Scientist: The target is a carboxypeptidase regulatory-like domain-containing protein from Streptomyces.

Target sequence: MSTTVLTLASALTVTAASALDHRDRPAAPERLNATADYGSFDVLTRRTSGLRAKITETDGTPVAGLPVKFTVADEKALLCEATTDTDGYAECKASPLPPLPVSTIKLLTGGYDATFDGNPRYAPVSARNSIGVDMR

Starting binder: GPRNILRRALKHLQKMLREHKGSGDNSKKNRYKIAMIEFIIELNEAALASDDTDAELNAFIDVQKRIFRQVPEFKEALAILEQ

Computed backbone of the complex, before any changes:
């Protein structure tokens, strides 16, 4: 009775629970690979350029539509946000320096992070690279 | 320590800024040098005002050394940083 109702509801609930078990324990949001490009900084304009991440599945398939935050390395100081395109690239075109000079020092010494915070399908991923001062 | 090195470098950079601004040279190359000196002065002032550790200040000194190695006019500032 309860078990039978549970079995009918369990057939739906078990089917749904089995599907939900497989989905609810997604068990494995798919892992991603990320790389970040070496950026540059132009002293005259005081802007960064070339802050760019590529996000792929582990087999190299690019993943579009992922929001990426570009921050000073190890900080929350946001440089820009961009969404990966069909080739898996997100790019911070020309971004002004952070307002705090100490954040600029940390950017120049430690570089930047490009971070995707994750979603139900994909696990979070980040990448880091440095920034060079463009002397040209 | 690194704060004393930064203070000496800052003093020299301020002298360089006055000399480049007072030179009458309006070339793009001189404007670029002035902009770089002003930027580095601002960063040195911020670093000296901060609670940054010696390790963080030494990392900043290393960034400055890399920049200064690219421009011969900065050889004296570079020598200060290399003490």
């Amino acid at each position: 009775m309860s078990t039978t109702v549970l079995t009918l509801a369990s057939a739906l609930t078990v089917t749904a629970a089995s599907a939900l078990d497989h989905r609810d324990r997604p068990a494995a949001p798919e892992r991603l690979n990320a790389t970040a490009d070496y950026g540059s900084f132009d002293v005259l304009t005081r802007r960064t350029s070339g802050l760019r991440a590529k996000i792929t599945e582990t087999d190299g398939t690019p993943v579009a539509g992922l929001p990426v935050k570009f921050t000073v390395a190890d900080e929350k100081a946001l440089l820009c946000e961009a969404t990966t395109d069909t080739d898996g690239y997100a790019e911070c075109k020309a971004s002004p320096l952070p307002p705090l000079p100490v954040s600029t020092i940390k950017l120049l010494t430690g570089g930047y992070d490009a971070t995707f915070d994750g979603n139900p399908r994909y696990a979070p991923v980040s990448a880091r690279n440095s920034i060079g001062v463009d002397m040209r | 320590g690194p704060r004393n090195i930064l203070r000496r470098a800052l003093k020299h950079l301020q002298k360089m800024l006055r000399e480049h601004k007072g030179s009458g040279d309006n070339s793009k190359k001189n404007r670029y040098k002035i902009a770089m000196i002003e930027f580095i002065i601002e960063l040195n002032e911020a670093a000296l005002a901060s609670d940054d550790t010696d390790a963080e200040l030494n990392a900043f000194i290393d960034v400055q050394k890399r920049i200064f190695r690219q421009v011969p006019e900065f050889k004296e500032a570079l020598a200060i940083l290399e003490q």

Colleague: All structures and effects on binding here come from a model's assessment of the interface, not from measurement.

Scientist: What does the binder mutation L43F do in the first trial?

Colleague: It is predicted to bind worse than the start, our baseline. L43, on binder helix 2, rests against T104 and I105 of a target helix. Phenylalanine keeps both and adds the target's L100 and L108, so more contact need not mean a better fit.

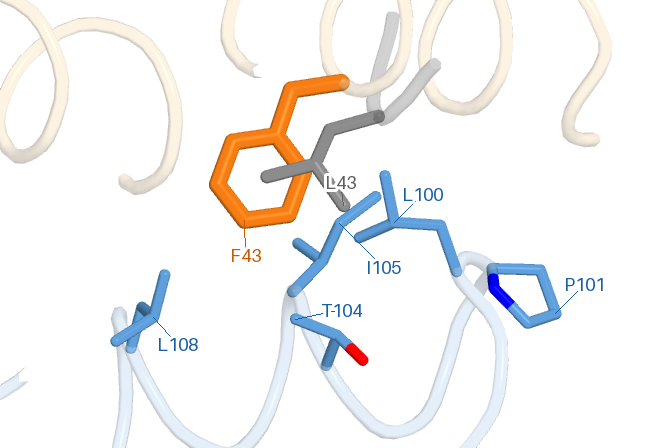
L43F, with the old side chain gray, the new one orange, and target residues including L100, T104, I105 and L108 blue. Throughout, dashed lines are the polar contacts of just the one model drawn; the text counts only contacts that most of the models share.

Scientist: And a charge there, L43E?

Colleague: Predicted binding is reduced. Glutamate retains leucine's partners and hydrogen bonds to the target's S103 and T104 backbone. Elsewhere, binder V63 trades target L108 for I105, and binder I67 loses target V133. The new bonds may not repay the cost of partly burying a charge.

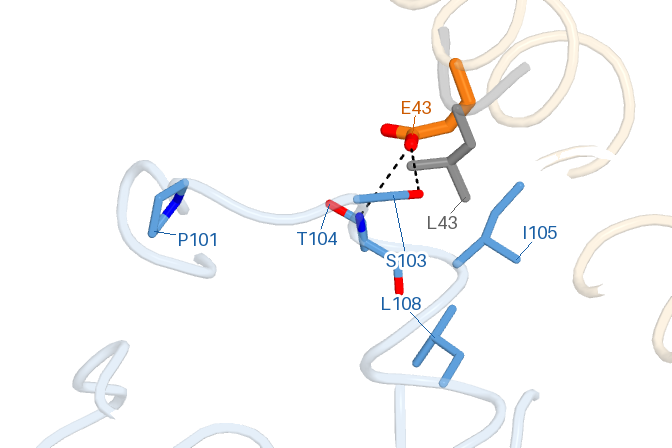
L43E beside target S103, T104 and I105.

Scientist: What about F60L, on binder helix 3?

Colleague: It ranks about level, so the baseline stays. Leucine meets the target's I105 as phenylalanine does, suggesting that this contact needs no aromatic ring.

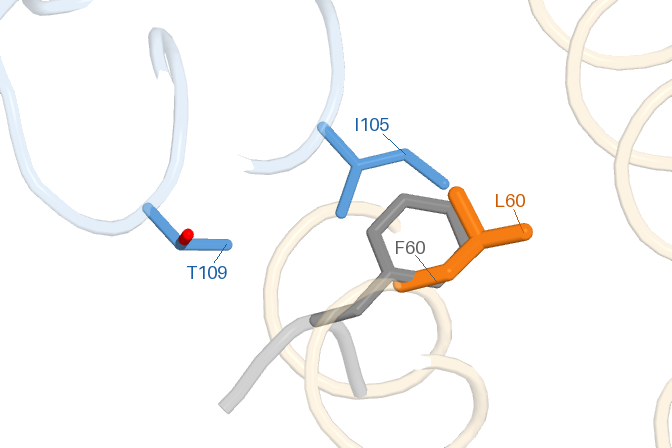
F60L with target I105 and T109.

Scientist: How does L43Y fare?

Colleague: It ranks lower. Tyrosine keeps the target's T104 and reaches P101, but gives up I105. Taken with phenylalanine and glutamate, this suggests the site suits a moderately sized aliphatic side chain.

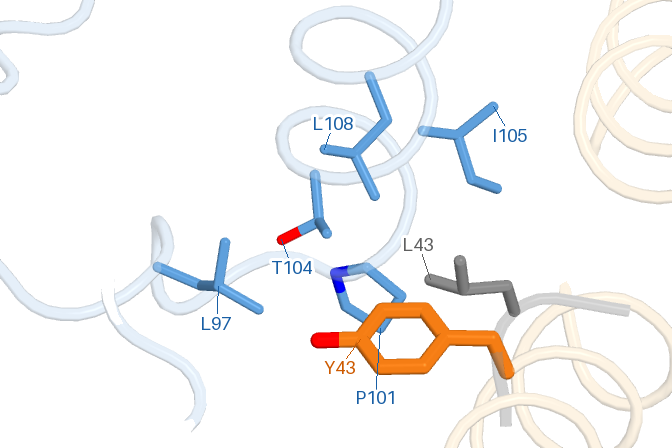
L43Y near target P101, T104 and I105.

Scientist: What happens with F39D, on helix 2?

Colleague: It is computed to be strongly unfavorable. The binder's F39 lies against target F41, R46, T104 and L108, spanning strand and helix. With aspartate, the model cannot place the binder reliably, so the new contacts are unknown. Losing a broad hydrophobic surface is a plausible cause.

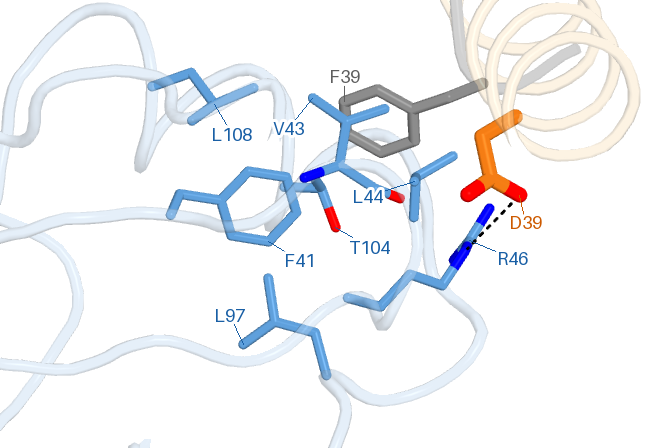
F39D among target residues including F41, R46, T104 and L108.

Scientist: And the mutation F60V?

Colleague: Predicted binding is essentially unchanged. Valine still reaches target I105. Binder A35 gains contact with target V43, and binder R66 hydrogen bonds to the target's L108 backbone, while binder L43 loses target T104. These shifts may offset one another.

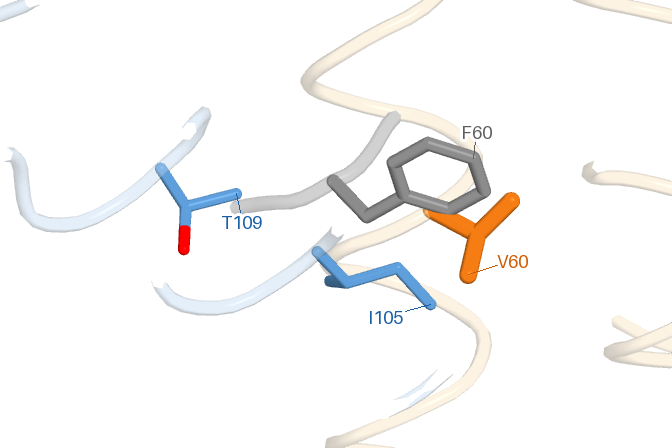
F60V with target I105 and T109.

Scientist: What does A46M do, on helix 2?

Colleague: It is predicted to bind worse. Alanine and methionine both touch the target's P101, so the contacts don't explain the drop. Space beside that proline may be limited.

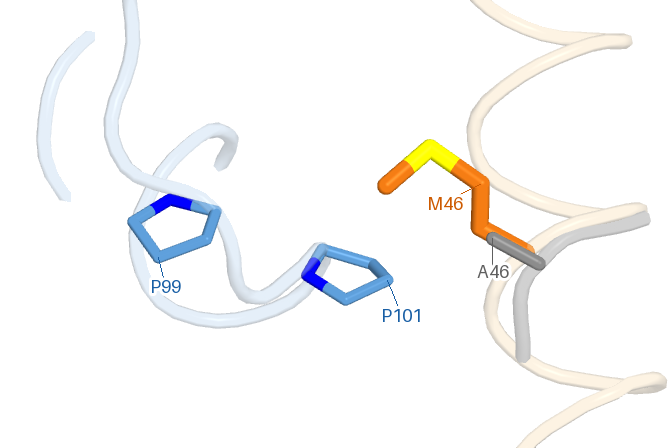
A46M near target P99 and P101, with the old binder overlaid on the new pose.

Scientist: How about F39K?

Colleague: That ranks lower, and no dependable pose emerges. Lysine removes the ring that meets target F41, R46, T104 and L108, and might be repelled by R46. Since both charges are unfavorable here, though, lost nonpolar packing is the simpler inference.

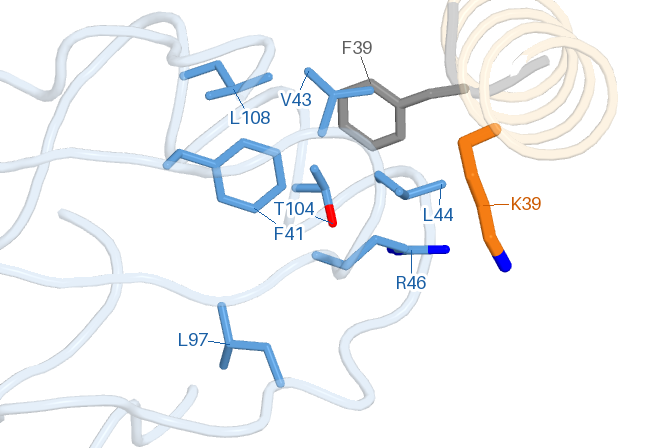
F39K among target residues including F41, R46, T104 and L108.

Scientist: And Q70E, on helix 3?

Colleague: It is computed to be about neutral, leaving the start as the baseline. Glutamine leans on the target's M135, whereas glutamate only grazes it, so that packing seems to contribute little.

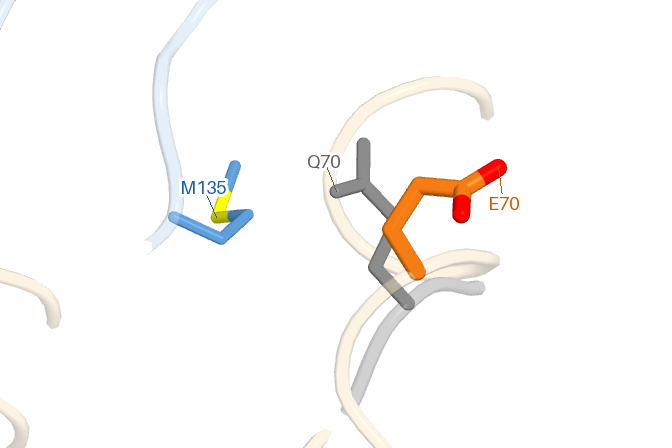
Q70E beside target M135.

Scientist: What comes of Y32D, on helix 2?

Colleague: Predicted binding is greatly improved, and this becomes the baseline. Tyrosine contacts the target's V43, L44, M135 and R136 and hydrogen bonds to its D134 backbone. Aspartate keeps only L44. Meanwhile, binder Q70 gains a hydrogen bond to the target's V133 backbone, and binder F39 loses target L108. These contacts don't readily explain so large a gain. Perhaps removing the bulky ring lets the target's C-terminal stretch settle better against helix 3.

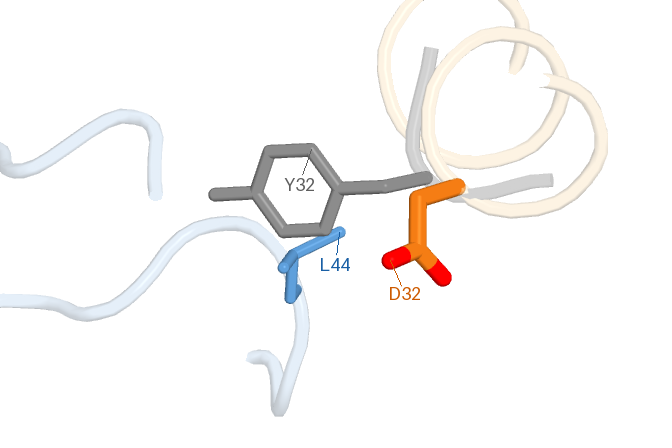
Y32D beside target L44, with the old binder overlaid on the new pose.

Scientist: With D32 in place, what does Q70V do?

Colleague: It ranks about the same and is not kept. Valine still touches target M135, but its side chain cannot make glutamine's hydrogen bonds to the V133 and M135 backbone. Nearby packing rearranges, and the salt bridge from binder E42 to target R46 disappears. New contacts, from binder R66 to target V133 and binder I67 to target V43, may compensate.

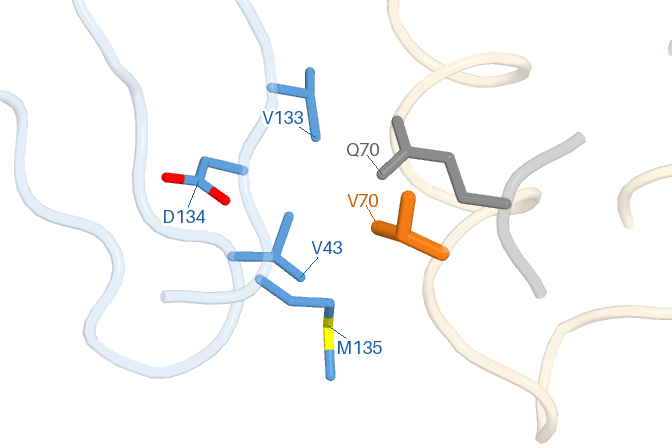
Q70V with target V43, V133, D134 and M135.

Scientist: And I67A, on helix 3?

Colleague: It is predicted to bind better, so the baseline now carries Y32D and I67A. Alanine keeps isoleucine's partners, target V133 and M135. Binder F68 now reaches M135, while binder Q70 stops packing against it. A smaller side chain may let that methionine nestle closer to the helix.

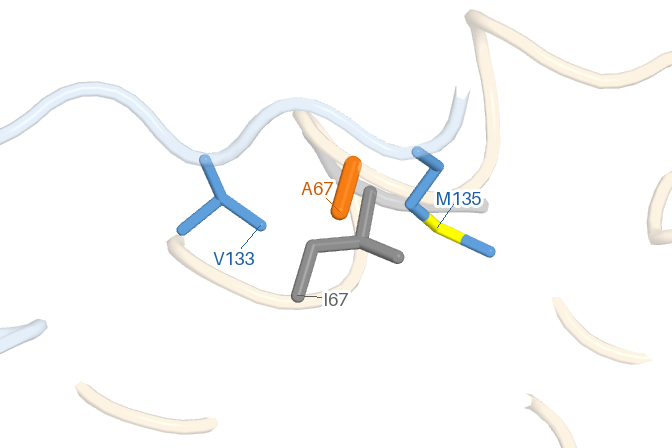
I67A against target V133 and M135.

Scientist: What does the E38A trial show?

Colleague: Predicted binding hardly changes, and the baseline stands. Neither side chain at this helix 2 position makes lasting contact with the target, which probably explains it.

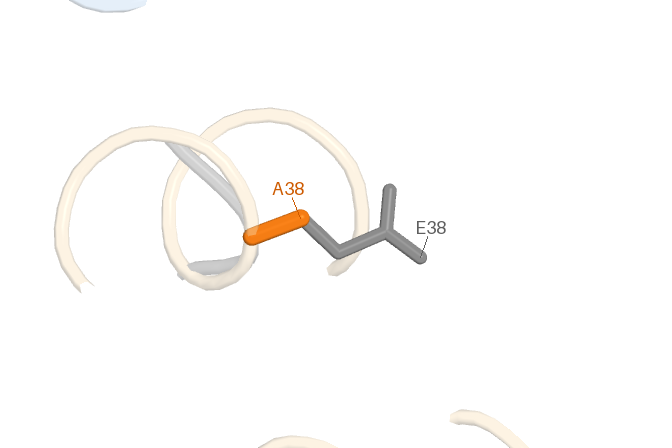
E38A, with no target residue near enough to be drawn.

Scientist: And A35G, on the same helix?

Colleague: It is computed to be roughly neutral. Alanine only brushes target R46, while glycine hydrogen bonds to it through the backbone. Binder E42 loses its salt bridge to that arginine, so one polar contact may simply replace another.

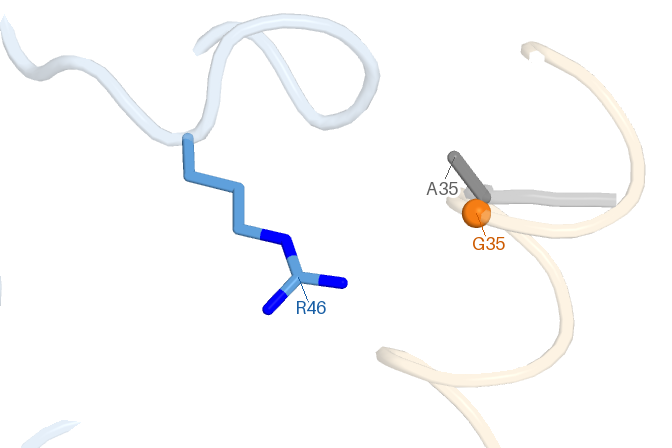
A35G beside target R46.

Scientist: What about V71K, in the loop after helix 3?

Colleague: It ranks level with the baseline. Lysine keeps valine's contact with target M135 and extends to R136. Binder Q70 packs against M135 again, and binder F39 loses target L97. Bringing like charges together might cancel any benefit of the longer reach.

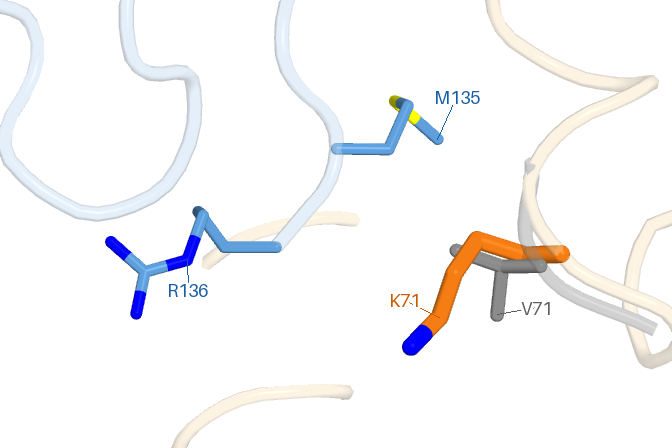
V71K with target M135 and R136.

Scientist: How does M36V do, on helix 2?

Colleague: It is predicted to bind about equally well. Methionine touches target V43 and M135, whereas valine touches V43 and L44, and binder Q70 resumes packing against M135. Either hydrophobic residue appears to suit this patch.

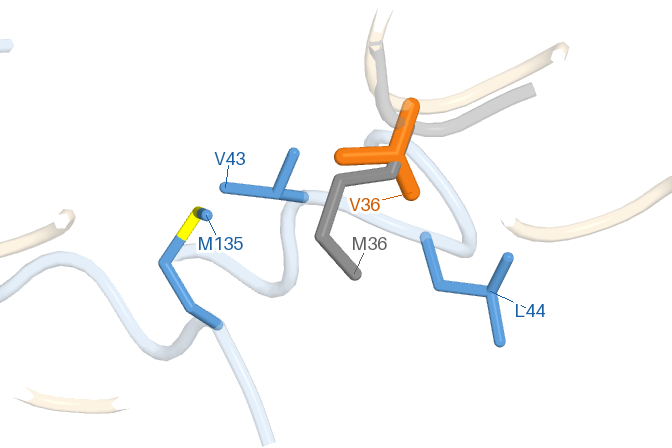
M36V near target V43, L44 and M135.

Scientist: And F68Y, on helix 3?

Colleague: Predicted binding is about unchanged, so phenylalanine stays. Either ring lies against target M135, and the hydroxyl brings no evident benefit. The salt bridge between binder E42 and target R46 is lost without apparent cost.

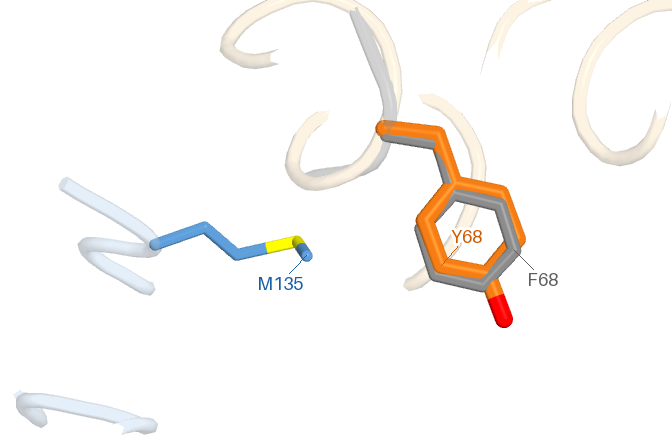
F68Y against target M135.

Scientist: Which design ranks highest overall?

Colleague: The one carrying Y32D and I67A. It ranks far above the start, and its interface is predicted with confidence.

Final binder: GPRNILRRALKHLQKMLREHKGSGDNSKKNRDKIAMIEFIIELNEAALASDDTDAELNAFIDVQKRAFRQVPEFKEALAILEQ

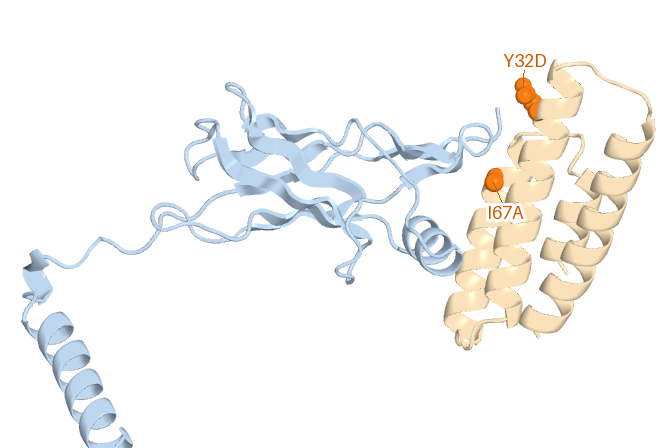
The final complex, with the target pale blue, the binder pale orange, and the side chains changed by Y32D and I67A as orange spheres.

Scientist: So what does this target want from a binder?

Colleague: The predictions favor a largely hydrophobic face on helices 2 and 3, with side chains sized to fit. On helix 2, they favor phenylalanine at 39, against target F41, V43, R46 and L97, and leucine at 43, against target P101, T104 and I105. Alanine suits position 46. They disfavor either charge at 39, aromatics or glutamate at 43, and methionine at 46.

Near the target's C-terminus, they favor less bulk: aspartate over tyrosine at binder position 32, and alanine over isoleucine at 67. Whether size or charge matters more at 32 remains open. Binder M36, A67, F68, V71 and F74 surround target M135, while binder A59, F60 and V63 line the target helix.

Positions 36 and 60 tolerate smaller hydrophobic residues, and the substitutions at 35, 38, 68, 70 and 71 make little difference. The binder's E42 salt bridge and Q70 hydrogen bonds appear replaceable. Overall, the predictions favor well-fitted nonpolar packing over simply adding contacts.